The target was small ribosomal subunit protein eS17.

Target sequence: MGNVRTSHIKILSERLIELHPDKFSEDYDKNKENLDGLMTFDSKTIRNKVAGYITHSVDKLKKLDSLKVTYQNPEPDKKKKKKRKRS

Starting minibinder sequence: SFHEETLDDLKGLIDQYDRQNRDSSNPGIIRLIREIKENSAKASDKIRELKRGGDSEELRAEINRLIMNIVAKLDALDDAQEEDEARRRAASQ

Every structure and binding outcome here was predicted by computation, and none was measured in an assay.

## Variant 1: R65Y

R65, on the binder's third helix, only grazed the target's D42. With R65Y, engagement with the target was predicted to be preserved, and the starting design remained the incumbent, the best so far. The tyrosine found no steady partner and a few contacts shifted elsewhere, suggesting that this position contributed little.

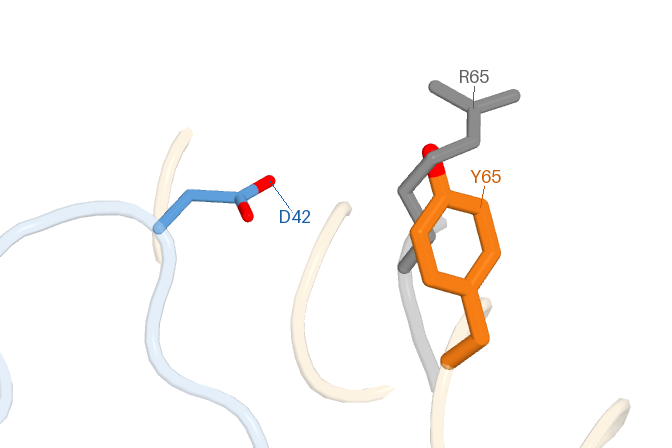
R65Y beside target D42, with the old side chain in gray, the new one in orange and the target's residues in blue. These views use one predicted model apiece and draw its polar contacts as dashes; the discussion ignores those that don't recur across predictions.

## Variant 2: D78L

Binder D78, also on helix 3, lay against target R5 and hydrogen-bonded to the backbone of target T6. Once D78L was made, the binder was modelled to bind more loosely than the incumbent. Leucine still touched R5, but its side chain could not hydrogen-bond, and binder D75 also lost its backbone bond to target H8. Those polar links probably mattered more than added hydrophobic surface.

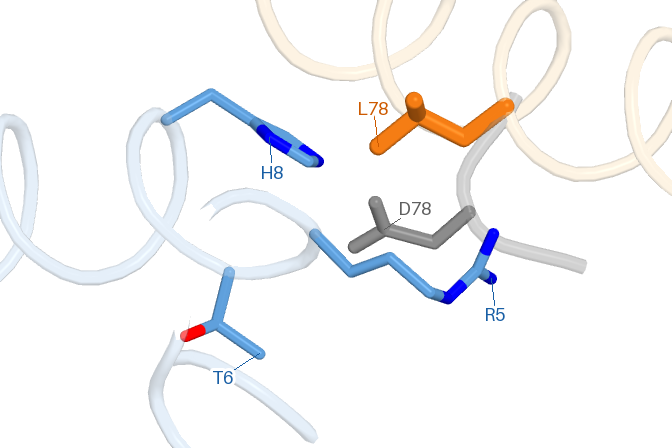
D78L with target R5, T6 and H8.

## Variant 3: E5R

On helix 1, binder E5 rested on target R15 and formed a salt bridge with it, while sitting near the like charge of target E18. For E5R, predicted affinity stayed level with the incumbent's, and the swap was not kept. The arginine bridged to E18 but now lay against the positive R15, apparently trading one mix of attraction and repulsion for another.

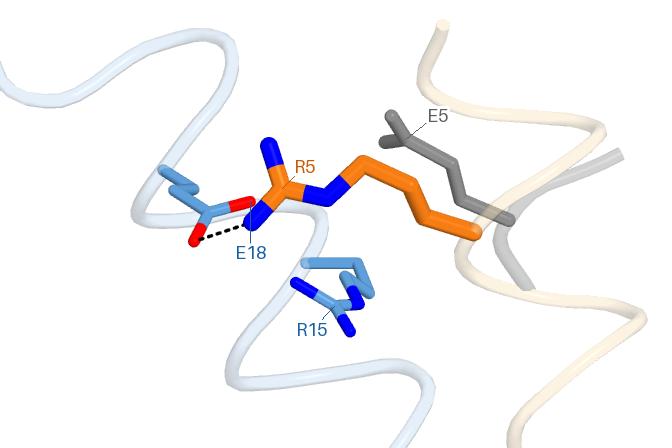
E5R with target R15 and E18.

## Variant 4: Y17K

Binder Y17, on helix 1, touched target V4 and hydrogen-bonded to its backbone. When Y17K was introduced, computed binding held steady, leaving the incumbent in place. Lysine made no lasting contact, and binder L13 and Q16 also let go of V4. The contacts did not explain why these losses cost so little.

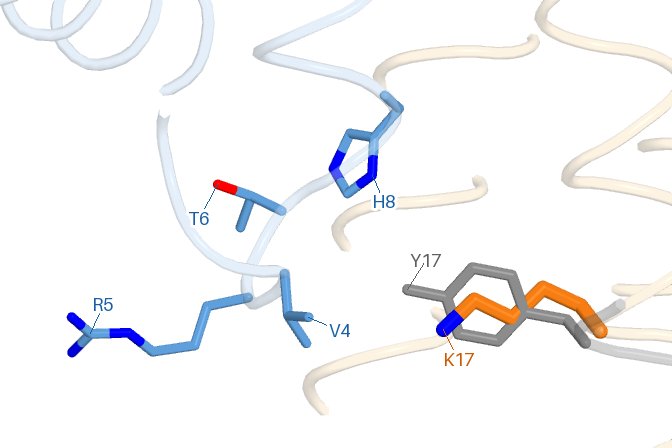
Y17K with target V4, R5, T6 and H8.

## Variant 5: L74D

Binder L74, on helix 3, leaned on target H8. The prediction was that L74D weakened binding greatly. The variant could not be placed reliably on the target, so there were no new contacts to read. A likely reason was that a short, charged side chain removed the nonpolar cover for the histidine ring and was costly to shield from water.

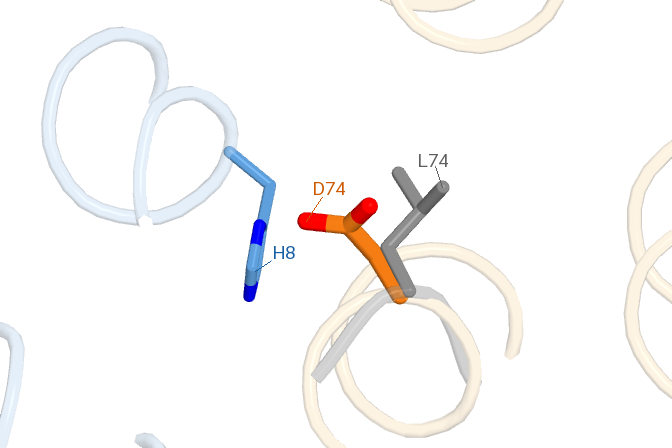
L74D beside target H8, with the variant laid onto the earlier design's pose.

## Variant 6: F2W

Near the start of helix 1, binder F2 nestled among target R15, L16, L19 and M39. Following F2W, the binder was expected to bind about as strongly as before, so F2 stayed. Tryptophan kept those partners, reached target L12 and hydrogen-bonded to the backbone of R15. This largely hydrophobic patch seemed to have room for a larger ring without rewarding it.

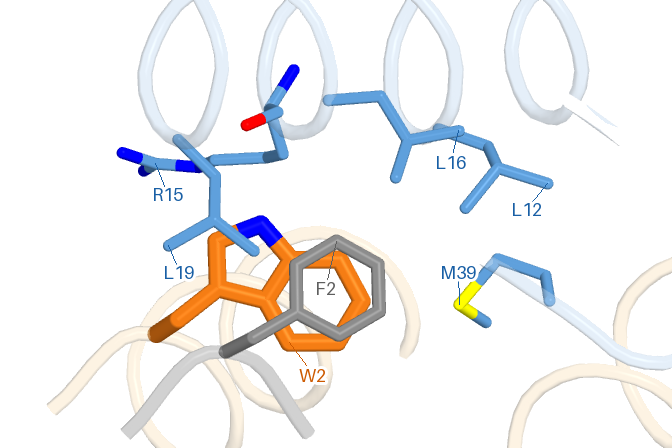
F2W with target L12, R15, L16, L19 and M39.

## Variant 7: F2I

The next swap put isoleucine in place of the same binder ring, which lay on target R15, L16, L19 and M39. With F2I, predicted engagement was severely impaired, and no trustworthy binding arrangement emerged. Since tryptophan had been tolerated, the patch probably needed a broad aromatic face that a smaller, branched hydrophobic residue could not supply.

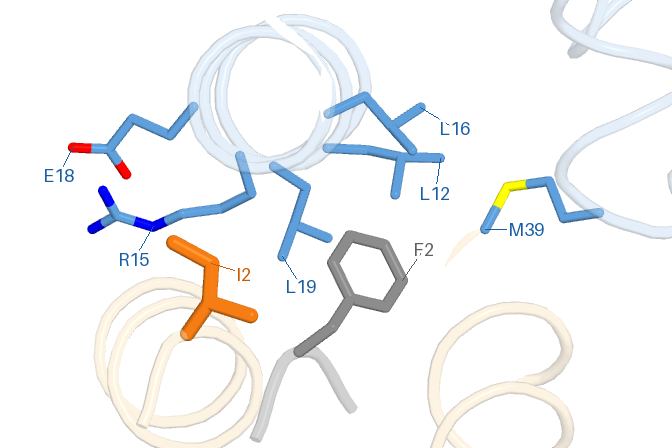
F2I with the target patch around R15, L16, L19 and M39.

## Variant 8: T6Q

The binder's T6, on helix 1, made only glancing contact with target I11, L12 and R15. Once T6Q was made, the binder was predicted to bind far more loosely, and its placement became uncertain. Glutamine may have been too long and polar for the space beside those residues. Light contact did not mean that a position was free to change.

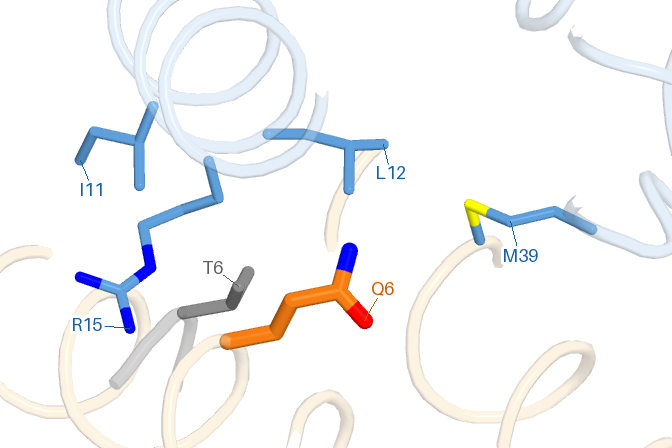
Binder T6Q with target I11, L12, R15 and M39.

## Variant 9: L74Y

This swap returned to binder L74 and its contact with target H8. For L74Y, predicted affinity rose, and the variant became the incumbent. Tyrosine still lay on H8. Elsewhere, binder Q81 gained packing and a hydrogen bond with target R5, and binder N64 reached target M39, although binder Y17 lost its hydrogen bond to target V4.

An aromatic ring plausibly covered the histidine better than leucine did, which also fitted the poor result with aspartate. The gain could equally have come through the changes elsewhere.

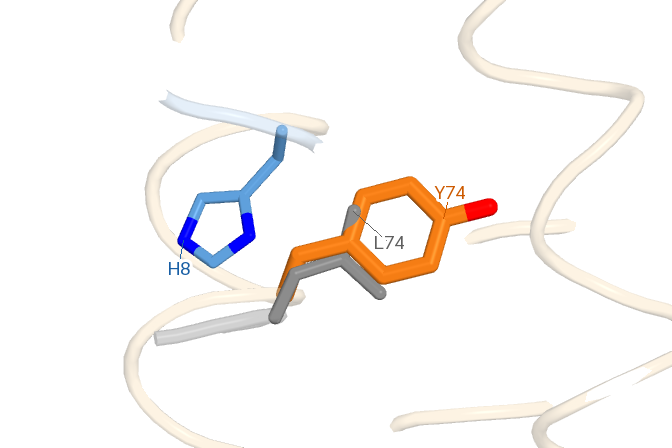
L74Y beside target H8.

## Variant 10: V71I

Binder V71, on helix 3, sat against target L12 and I46. When V71I was introduced into the incumbent, now carrying Y74, modelled binding held steady, and valine was retained. Isoleucine touched the same residues, while binder N64 slipped off target M39. The extra methyl group appeared to fit without adding anything useful.

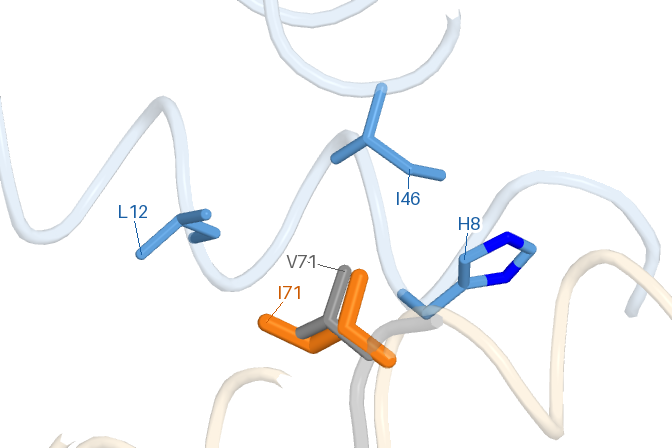
V71I with target H8, L12 and I46.

## Variant 11: M68W

A turn earlier on helix 3, binder M68 contacted target L12, M39 and F41. The expectation from modelling was that M68W weakened binding sharply. Tryptophan kept F41 and reached target I46, but gave up L12 and M39. Flexible methionine probably followed the contours of this hydrophobic surface in a way that the bulky, rigid ring could not.

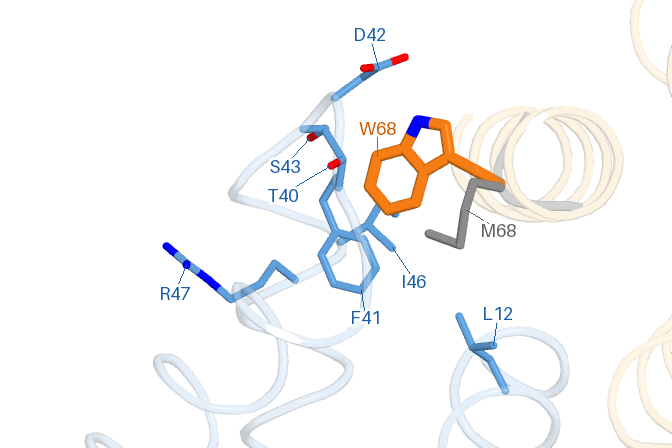
M68W with nearby target residues, including L12, F41 and I46.

## Variant 12: D75A

Binder D75, on helix 3, hydrogen-bonded to target H8, touched both H8 and I46, and formed a salt bridge with target K49. Following D75A, the binder was computed to bind much more weakly. Alanine retained only I46, and the hydrogen bonds from binder D78 and Q81 to the target also disappeared. The carboxylate likely anchored a wider polar network along this helix.

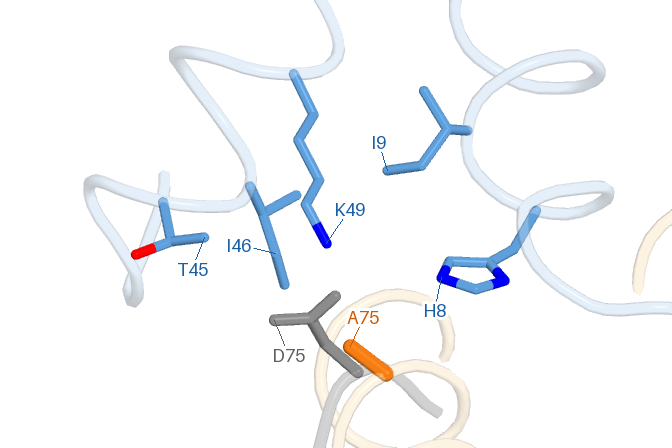
D75A with target H8, I9, T45, I46 and K49.

## Variant 13: Y17M

In the incumbent, binder Y17 still touched target V4, though without its earlier hydrogen bond. With Y17M, engagement was predicted to be impaired. Methionine had no stable partner, binder Q20 picked up V4 as binder L13 lost it, and binder Q81 lost its hydrogen bond to target R5. Lysine had also lost V4, at no clear cost in the starting design, so that contact alone did not explain the decline.

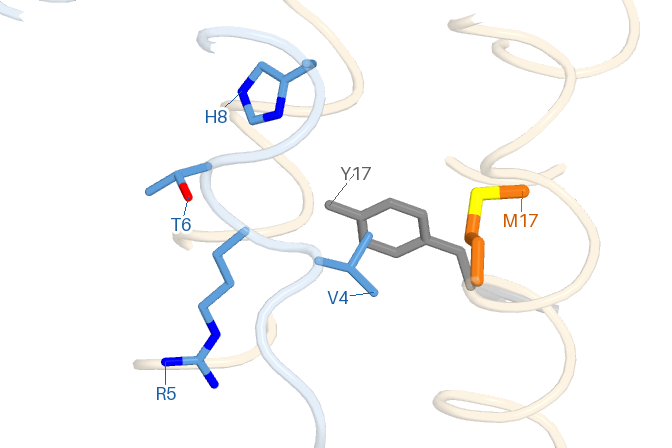
Y17M with target V4, R5, T6 and H8.

## Variant 14: F2Q

Binder F2 rested on target R15, L16 and L19 in the incumbent. Once F2Q was made, the modelled binder held the target far more loosely. Glutamine made no consistent contact, and the binder shifted on the target. Together with the isoleucine and tryptophan variants, this suggested that an aromatic ring pinned this end of helix 1 in place.

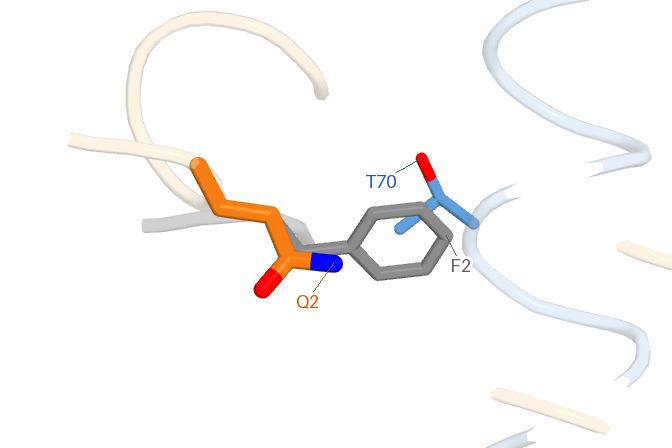
F2Q with target T70, the old binder laid onto the new pose.

## Variant 15: A72R

Binder A72, on helix 3, just brushed target I46. For A72R, predicted affinity stayed level, and the incumbent stood. Arginine formed a salt bridge with target D42 and touched target S43, while some packing on target V4, R5 and M39 was lost elsewhere. The gains and losses may have cancelled, or the bridge may have been worth little in competition with water.

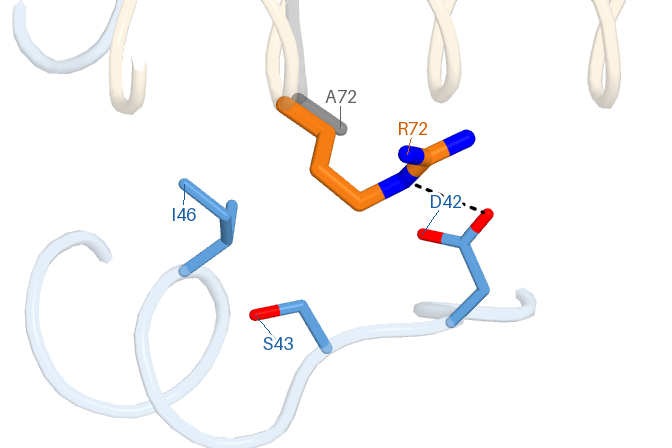
A72R with target D42, S43 and I46.

## Variant 16: A72V

Valine was next to replace binder A72, at the fringe of target I46. When A72V was introduced, computed binding held steady, so alanine stayed. Valine only skimmed target S43 and I46. With side chains as different as arginine and valine both tolerated, this position probably lay at the rim of the interface.

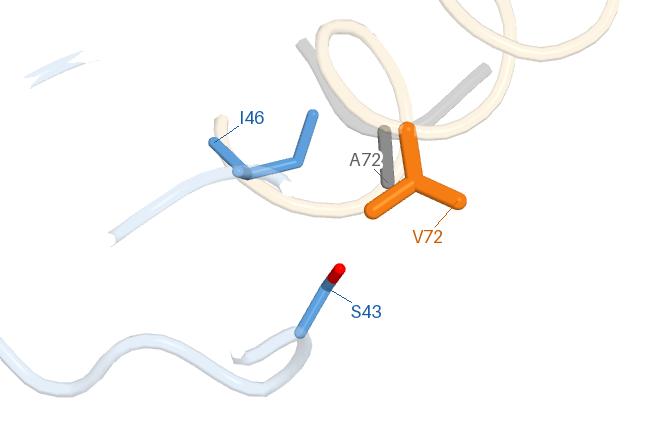
A72V with target S43 and I46.

## Variant 17: E5D

Binder E5 still lay against target R15 and formed a salt bridge with it, close to the negative charge of target E18. The prediction was that E5D strengthened binding, and the swap was carried forward. Aspartate kept the packing on R15 but had neither the salt bridge nor the close approach to E18.

The shorter side chain may have eased repulsion while binder D9 continued to pair with R15. That reading also fitted E5R, which had removed one charge conflict only to create another.

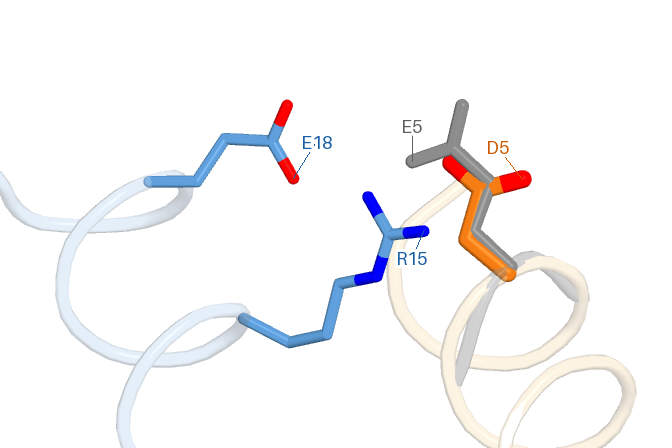
E5D with target R15 and E18.

## The final design

The best design overall carried L74Y and E5D. It was predicted to bind far better than the starting design, with a confidently modelled interface.

Final sequence: SFHEDTLDDLKGLIDQYDRQNRDSSNPGIIRLIREIKENSAKASDKIRELKRGGDSEELRAEINRLIMNIVAKYDALDDAQEEDEARRRAASQ

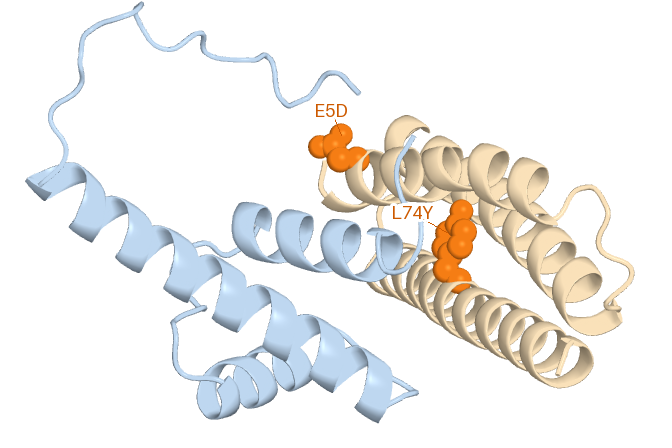
The whole final complex, with the target in pale blue, the binder in pale orange and the side chains changed by E5D and L74Y as orange spheres.

## What this target wants from a binder

On binder helix 1, the predictions favored an aromatic residue at position 2, either phenylalanine or tryptophan, against target R15, L16, L19 and M39. They preferred a short aspartate at position 5, near the opposite charges of target R15 and E18, and compact threonine over glutamine at position 6. Binder D9, L10 and L13 also lined the interface but were never varied.

On helix 3, they favored flexible methionine at 68 and valine or isoleucine at 71 for the hydrophobic surface around target L12. Target H8 was best served by tyrosine at 74 and aspartate at 75, which also paired with target K49. Aspartate at 78 supplied a hydrogen bond to the target's backbone.

The swaps tried at binder positions 17, 65 and 72 brought no predicted gain, and methionine at 17 did harm. The predictions also argued against removing either acid at 75 or 78, losing the ring at 2, lengthening 6 to glutamine, crowding 68 with tryptophan, or putting a negative charge at 74.